# Shaping a minibinder against Alba

A phenylalanine sits beside an arginine on a helix of the DNA/RNA-binding protein Alba from Pyrococcus horikoshii, pairing an aromatic ring with a positive charge. These two and the face of another helix form most of the site addressed by a 67-residue helical minibinder.

Target sequence: MTEEHVVYIGKKPVMNYVLAVITQFHEGAKEVSIKARGRAISRAVDVAEIVRNRFLKDDVDVKEIKIGTEELPTADGRTTNTSTIEIVLARKT

Starting binder: NETEGLTEKELVAFKAYVEIIKEQETVENLESLLEFFEENASKFPERFVRVIRRRFHRAIREVKAAQ

Backbone model:
Amino acid sequence: MTEEHVVYIGKKPVMNYVLAVITQFHEGAKEVSIKARGRAISRAVDVAEIVRNRFLKDDVDVKEIKIGTEELPTADGRTTNTSTIEIVLARKT
Amino acid sequence: NETEGLTEKELVAFKAYVEIIKEQETVENLESLLEFFEENASKFPERFVRVIRRRFHRAIREVKAAQ
């Protein structure tokens, strides 16, 4: 089975997620997916750019970007649509 | 020397941790990063962990002293 390396972007400081991505690559990951939704999407792009331009420059690059929509529950029992992103960083080899 | 004996891959991760720790201006950010590091410490050699842990604690003290 292929082990999936995913970092979900939440409300912690951007550098927490940057370190999470770097740590996954240190463990030998060939690809790390950065996933986010709604307001976290801009932060996901920040994380990907910091990793590939500062810390792993010449080592990783963006392989794929996927966008989409997810239905999430609201407090009144209904749902709302939320934008999603997945950014795949991959080792250049 | 803090990096003696580290592989090239370990050095990349080590330098990233050191640089990120030095950039933090709040105790809250440093503590959040340290918590993440402790959850992942088993992925690194003992010397790496010992040095990075010391760097976190020093940075926290320095930020507190500057407040």

Every structure and binding effect described here is computed, not measured. Each trial alters the template, meaning the best design so far, and is compared with it. Target residues are marked as Alba's; all others belong to the binder.

## Threonine in place of Leu33

Leu33, on the second helix, rests against Alba's Asn16 and Leu19. Does threonine here weaken binding?

Result: Yes, predicted binding falls sharply. Thr33 hydrogen-bonds to Alba's Asn16 but no longer reaches Alba's Leu19. The polar bond is probably a poor exchange for leucine's nonpolar packing.

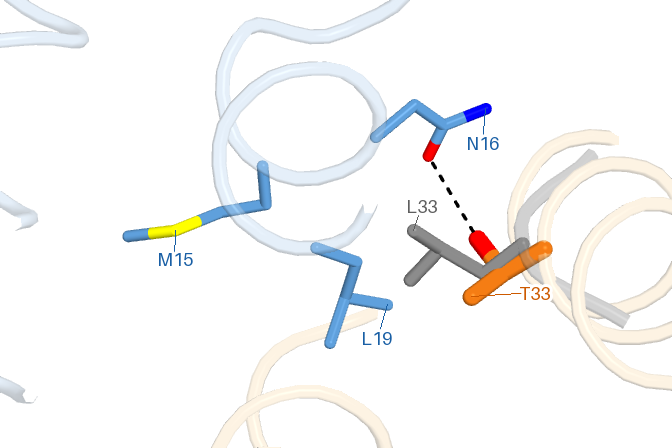
Threonine (orange) in place of Leu33 (gray), with Alba's Met15, Asn16 and Leu19 (blue). These views use one predicted model apiece and draw its polar contacts as dashes; the text follows the consensus of the predictions, so the two can differ.

## Leucine in place of Tyr17, methionine in place of Glu19, glutamate in place of Gln24

On the first helix, Tyr17 touches Alba's Leu19 and hydrogen-bonds to Alba's Thr23, while Glu19 forms a salt bridge with Alba's Arg54 and meets Alba's Phe55. Gln24, in a loop, grazes Alba's Met15. Do these changes make a better binder?

Result: No, a far worse one is predicted. Glu24 settles against Alba's Met15, and Leu17 and Met19 preserve their predecessors' packing, but the hydrogen bond and salt bridge disappear. Those losses may matter, though no change is isolated.

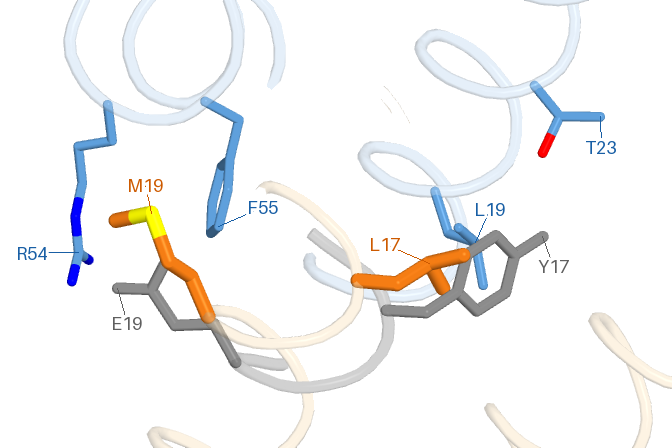
Methionine in place of Glu19 and leucine in place of Tyr17, with Alba's Leu19, Thr23, Arg54 and Phe55.

## Valine in place of Ala16, threonine in place of Leu33, leucine in place of Phe36

Ala16, on the first helix, touches Alba's Ile22 and Phe55. On the second, Leu33 meets Alba's Asn16 and Leu19, and Phe36 covers Alba's Leu19, Ala20 and Thr23. What's the effect on binding?

Result: Negative, and strongly so in the prediction. The binder cannot be placed reliably, so its new contacts are unknown. Thr33, already harmful alone, probably contributes.

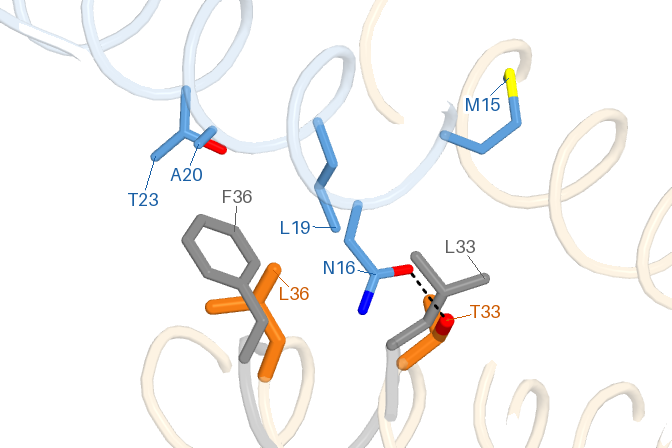
Leucine in place of Phe36 and threonine in place of Leu33, with Alba's Asn16, Leu19, Ala20 and Thr23.

## Glutamate in place of Lys22, lysine in place of His57, isoleucine in place of Val63

Lys22 lies on the first helix, His57 and Val63 on the third, and none consistently touches Alba. Can you tell me whether these changes affect binding?

Result: They seem to: predicted binding improves slightly, and all three enter the template. The new residues also lack steady contact, although Lys9 now meets Alba's His26 and hydrogen-bonds to its backbone. Any benefit is probably indirect and cannot be assigned to one change.

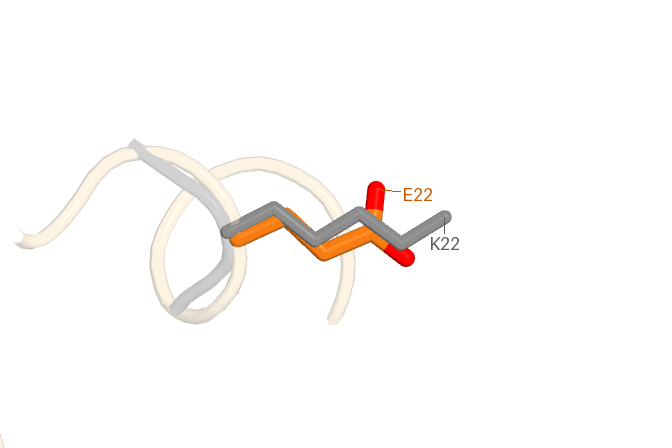
Glutamate in place of Lys22, with no Alba residue close enough to draw.

## Arginine in place of Lys43

Lys43, on the second helix, lies against Alba's Glu27, forms a salt bridge with it and makes a backbone hydrogen bond with Alba's His26. Is the arginine variant worth pursuing for binding?

Result: No, it is predicted to bind worse. Arg43 keeps the salt bridge but loses the hydrogen bond, and Phe36 and Asn40 leave Alba's Thr23. Despite new contacts at Ser32 and Leu33, the bulkier charged group may seat this helix less well.

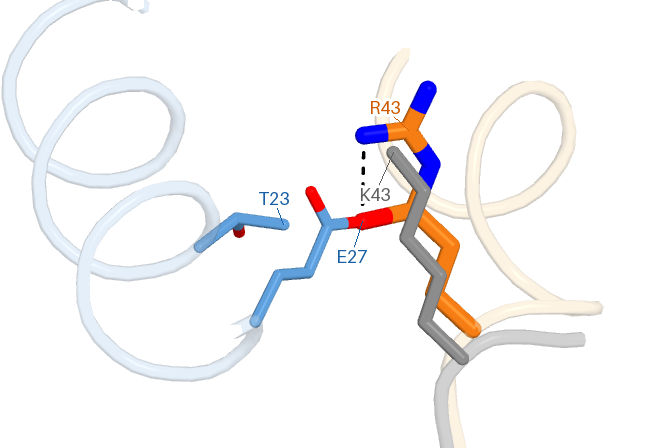
Arginine in place of Lys43, with Alba's Thr23 and Glu27.

## Valine in place of Gln24, histidine in place of Asn40, asparagine in place of Phe44

Gln24 brushes Alba's Met15, Asn40 on the second helix touches Alba's Thr23, and the loop residue Phe44 covers Alba's Thr23 and His26. Do these changes weaken binding?

Result: Yes, the computed loss is large. Val24 has no lasting contact, His40 only skims Alba, and Asn44 hydrogen-bonds to Alba's His26 and Glu27. Lys9 and Glu10 both leave that histidine. Lost aromatic packing is one plausible cause among several.

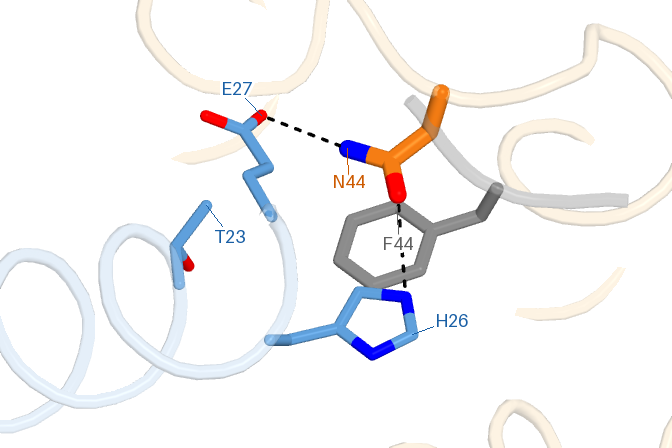
Asparagine in place of Phe44, with Alba's Thr23, His26 and Glu27.

## Leucine in place of Phe37

Phe37 sits on the second helix without steady contact with Alba. Does leucine here make a better binder?

Result: Yes, it is predicted to, and Leu37 joins the template. It too stays off the target, but Ser32 gains a backbone hydrogen bond with Alba's Asn16, and Leu33 reaches Alba's Met15. Meanwhile Ala13 and Ala16 lose some packing, and Tyr17 its hydrogen bond. The smaller side chain may let the helices settle differently.

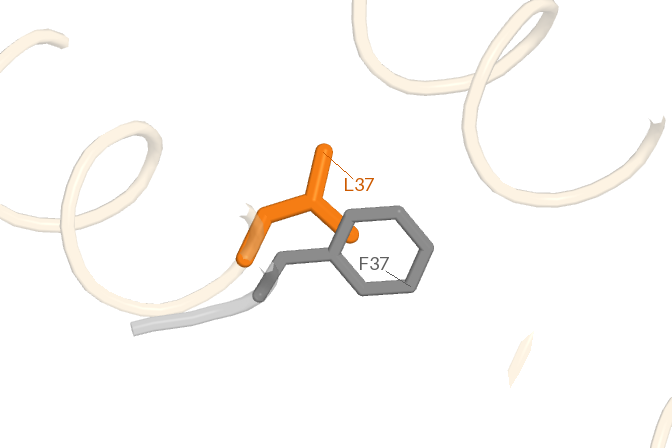
Leucine in place of Phe37, with no Alba residue close enough to draw.

## Valine in place of Ala13

Ala13, on the first helix, now only grazes Alba's Ile22. What's the effect of valine on binding?

Result: Positive, according to the prediction, so Val13 is carried forward. It presses against Alba's His26, while Lys43 loses its backbone hydrogen bond there. Valine's two extra methyl groups probably fill space beside the histidine ring.

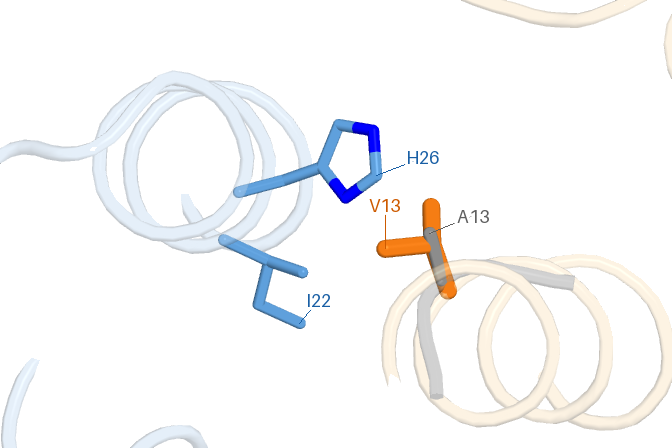
Valine in place of Ala13, with Alba's Ile22 and His26.

## Alanine in place of Val13, histidine in place of Phe36, histidine in place of Lys57

Val13 touches Alba's His26, Phe36 covers Alba's Leu19 and Ala20, and Lys57 has no regular partner on Alba. Can you tell me whether these changes affect binding?

Result: They seem to: modelled binding weakens. Ala13 gives up its contact with Alba's His26, although Lys9 and Lys43 regain bonds there, and His36 keeps phenylalanine's partners. Undoing the helpful valine could explain the decline, so the cost of a more polar ring remains uncertain.

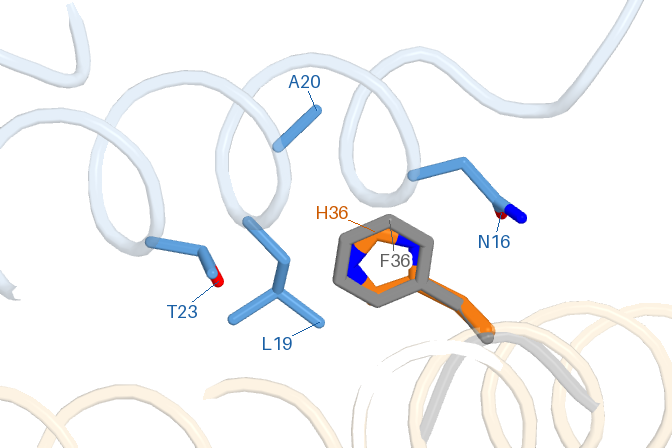
Histidine in place of Phe36, with Alba's Asn16, Leu19, Ala20 and Thr23.

## Leucine in place of Glu10

Glu10, on the first helix, makes glancing contact with Alba's His26. Is the leucine variant worth pursuing?

Result: Not for binding, which is predicted to stay about the same; the template keeps Glu10. Leu10 leans on Alba's His26 and Phe44 reaches Alba's Thr23. With Val13 and Phe44 already against that histidine, further cover may add little.

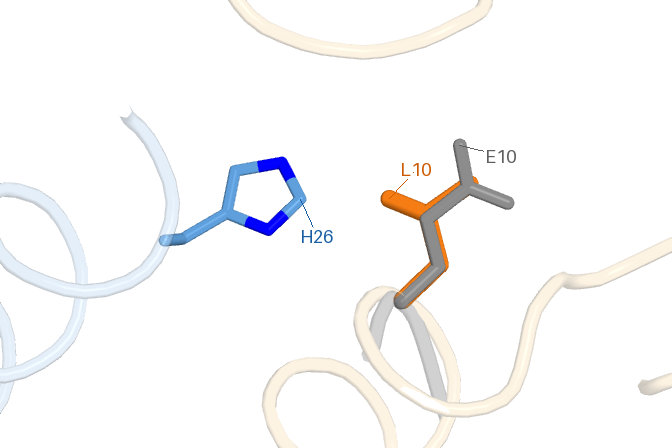
Leucine in place of Glu10, with Alba's His26.

## Tryptophan in place of Ala16

Ala16 sits against Alba's Phe55. Does tryptophan here weaken binding?

Result: Yes, severely, in the prediction. Trp16 touches more of the target, reaching Alba's Ile22, Phe55 and Leu56, but Glu19 loses its contact with that phenylalanine. The large ring probably crowds a spot where the helix needs to lie close.

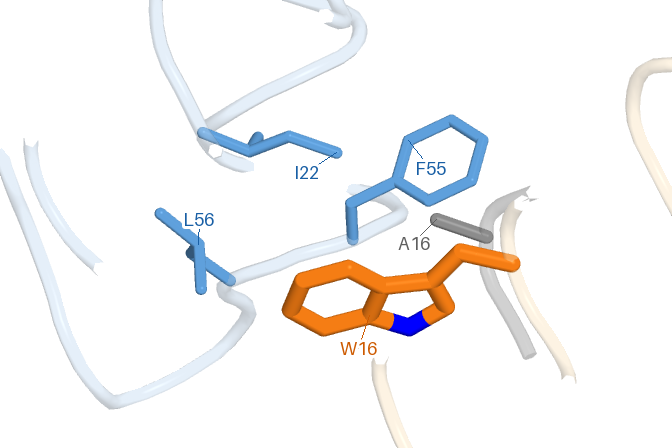
Tryptophan in place of Ala16, with Alba's Ile22, Phe55 and Leu56.

## Valine in place of Ile63

Ile63, on the third helix, has no lasting contact with Alba. Does restoring valine make a better binder?

Result: No, predicted binding is much the same, and Ile63 stays. Val63 is also off the interface, though Lys9 regains its contacts with Alba's His26. This position seems to accept either branched side chain.

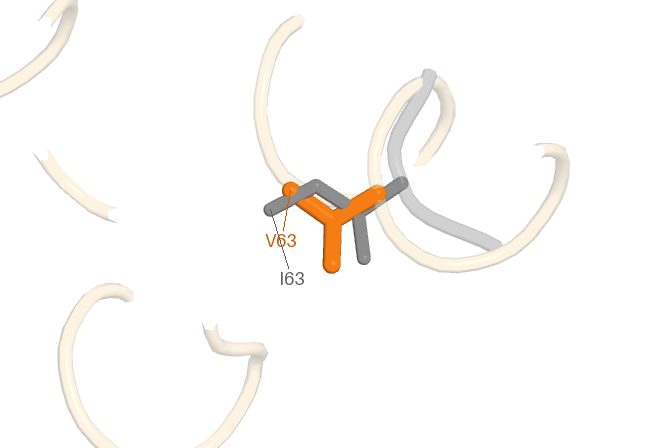
Valine in place of Ile63, with no Alba residue close enough to draw.

## Leucine in place of Tyr17, aspartate in place of Asn29, tyrosine in place of Phe44

Tyr17 meets Alba's Leu19, Asn29 on the second helix meets Alba's Pro13, and Phe44 meets Alba's His26. What's the effect on binding?

Result: Negative, by a wide computed margin. All three contacts survive, and Tyr44 adds a hydrogen bond to Alba's Thr23, but Ile20 leaves Alba's Leu19 and Ser32 leaves Alba's Pro13. Leu17, shared with an earlier steep decline, is a suspect, though its companions may contribute.

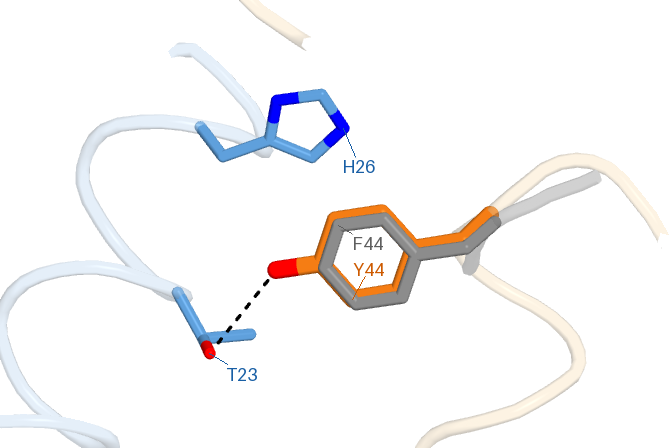
Tyrosine in place of Phe44, with Alba's Thr23 and His26.

## Lysine in place of Phe36

Phe36 lays its ring over Alba's Leu19 and Ala20. Can you tell me whether lysine here affects binding?

Result: It seems to: predicted binding weakens. Lys36 lies against Alba's Asn16 and gives up both earlier partners. A flexible, charged side chain is probably poor cover for this nonpolar patch.

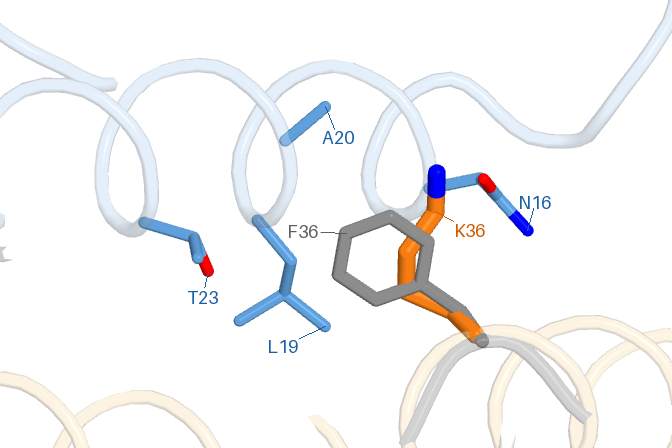
Lysine in place of Phe36, with Alba's Asn16, Leu19, Ala20 and Thr23.

## Histidine in place of Glu10, leucine in place of Tyr17, tyrosine in place of Lys43

Glu10 skims Alba's His26, Tyr17 rests on Alba's Leu19, and Lys43 touches Alba's Glu27. Is this variant worth pursuing for binding?

Result: No, it is expected to bind far worse. No dependable bound arrangement emerges, so contacts cannot explain why. Leu17 again accompanies a large loss, which hints that tyrosine matters without isolating its role.

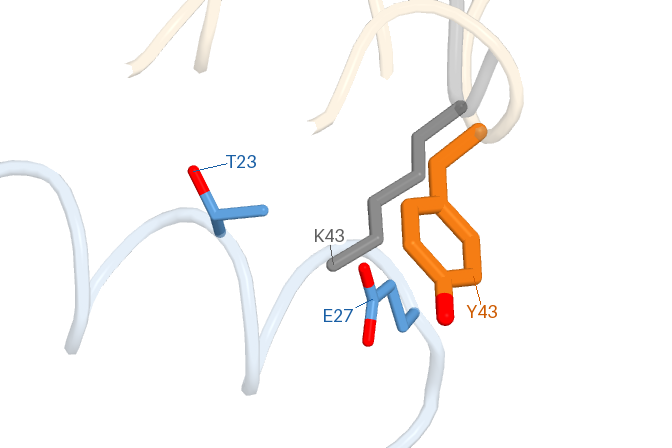
Tyrosine in place of Lys43, with Alba's Thr23 and Glu27.

## Proline in place of Ala16

Ala16 contacts Alba's Phe55 from within the first helix. Does proline here weaken binding?

Result: Yes, modelled binding drops steeply. Pro16 keeps that contact, Tyr17 and Phe36 even gain contacts with Alba's Thr23, and Ser32 leaves Alba's Pro13. The likelier cause lies in the backbone: proline lacks the amide hydrogen that a helix uses for its own hydrogen bonds.

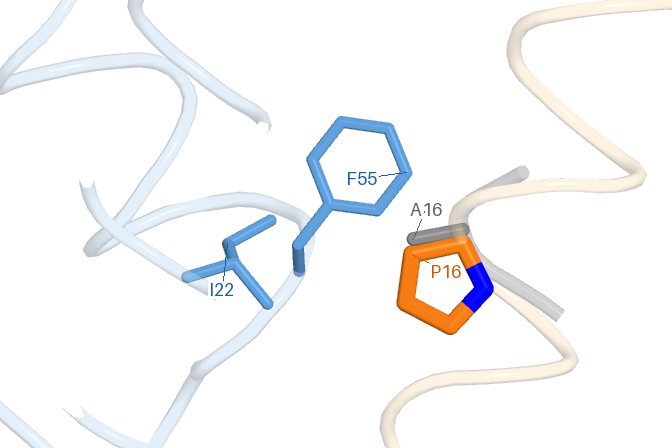
Proline in place of Ala16, with Alba's Ile22 and Phe55.

## Arginine in place of Leu33

In the current template, Leu33 nestles against Alba's Met15 and Asn16. Does arginine here make a better binder?

Result: No, the prediction is for a much worse one. Arg33 touches and hydrogen-bonds to Alba's Asn16 but loses Alba's Met15. Asn29 and Ser32 also leave Alba's Pro13, and Ile20 leaves Alba's Phe55. As with threonine, a polar bond apparently cannot replace leucine's nonpolar fit.

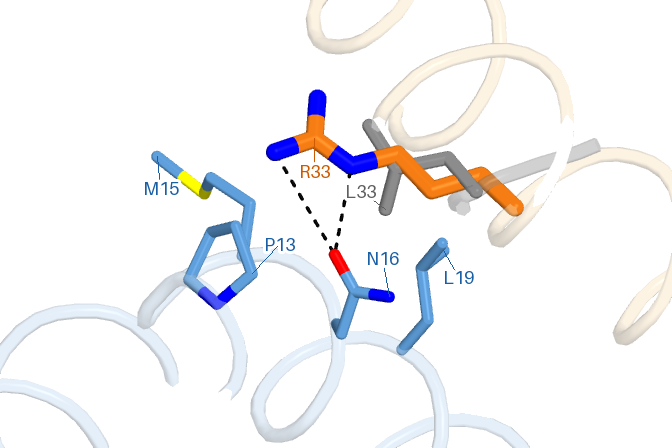
Arginine in place of Leu33, with Alba's Pro13, Met15, Asn16 and Leu19.

## Histidine in place of Ser32

Ser32, on the second helix, touches Alba's Pro13 and makes both backbone and side-chain hydrogen bonds with Alba's Asn16. What's the effect of histidine on binding?

Result: Neutral, as computed, and the template keeps serine. His32 retains the packing and the backbone bond, which suggests that serine's side-chain bond is dispensable.

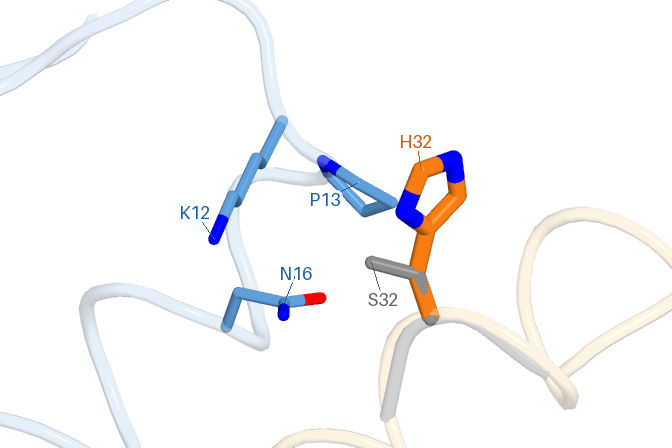
Histidine in place of Ser32, with Alba's Lys12, Pro13 and Asn16.

## Glutamine in place of Lys9

Lys9, on the first helix, only just reaches Alba's His26. Can you tell me whether glutamine here affects binding?

Result: It doesn't appear to in the prediction, so Lys9 stays. Gln9 makes the same faint contact, and the positive charge seems to contribute little.

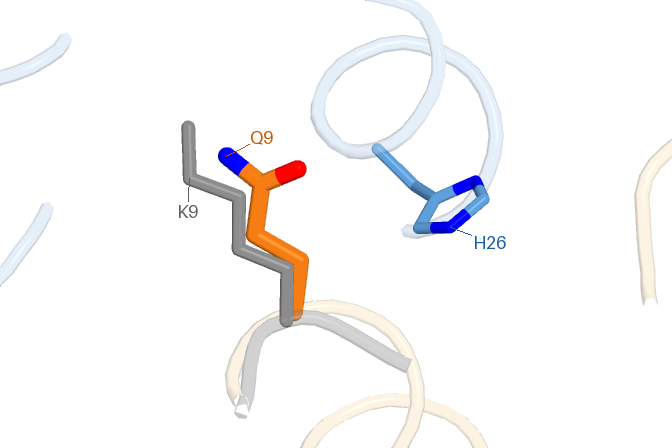
Glutamine in place of Lys9, with Alba's His26.

## What does Alba want from a binder?

The best design has valine in place of Ala13, glutamate in place of Lys22, leucine in place of Phe37, lysine in place of His57 and isoleucine in place of Val63. It is predicted to bind far better than the starting binder, although among these only Val13 steadily touches Alba.

Final binder: NETEGLTEKELVVFKAYVEIIEEQETVENLESLLEFLEENASKFPERFVRVIRRRFKRAIREIKAAQ

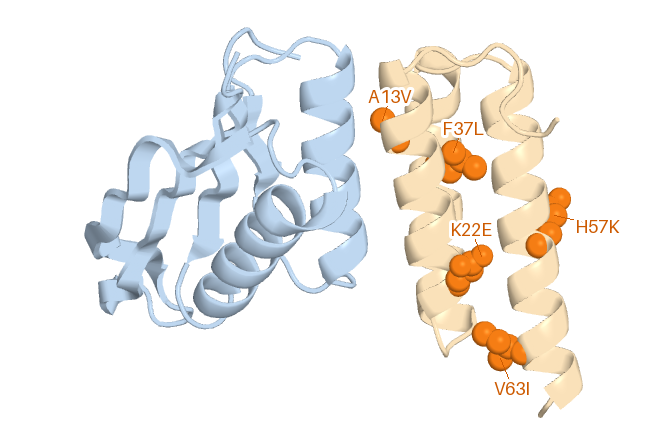
The final complex, with Alba pale blue, the binder pale orange and side chains that differ from the start as orange spheres.

The predictions favor two helices presenting well-fitted nonpolar side chains: Val13 against Alba's His26, Leu33 against Alba's Met15 and Asn16, and Phe36 over Alba's Leu19 and Ala20. Beside Alba's Phe55 they favor the small, helix-friendly Ala16. Off the interface, they prefer leucine to phenylalanine at binder position 37.

The modelled interface also uses Tyr17 on Alba's Leu19, Phe44 on Alba's His26, Ile20 across Alba's Met15, Leu19 and Phe55, and salt bridges from Glu19 and Glu23 to Alba's Arg54. Keeping these aromatic, aliphatic and acidic side chains is sensible, though none is tested alone. Near Alba's Glu27, Lys43 is favored over arginine, while binder positions 9, 10, 32 and 63 tolerate the single changes tried.

The predictions argue against tryptophan or proline at binder position 16, polar or charged side chains at 33, lysine at 36 and, less certainly, leucine at 17. At this site they favor a close nonpolar fit over extra hydrogen bonds or sheer bulk.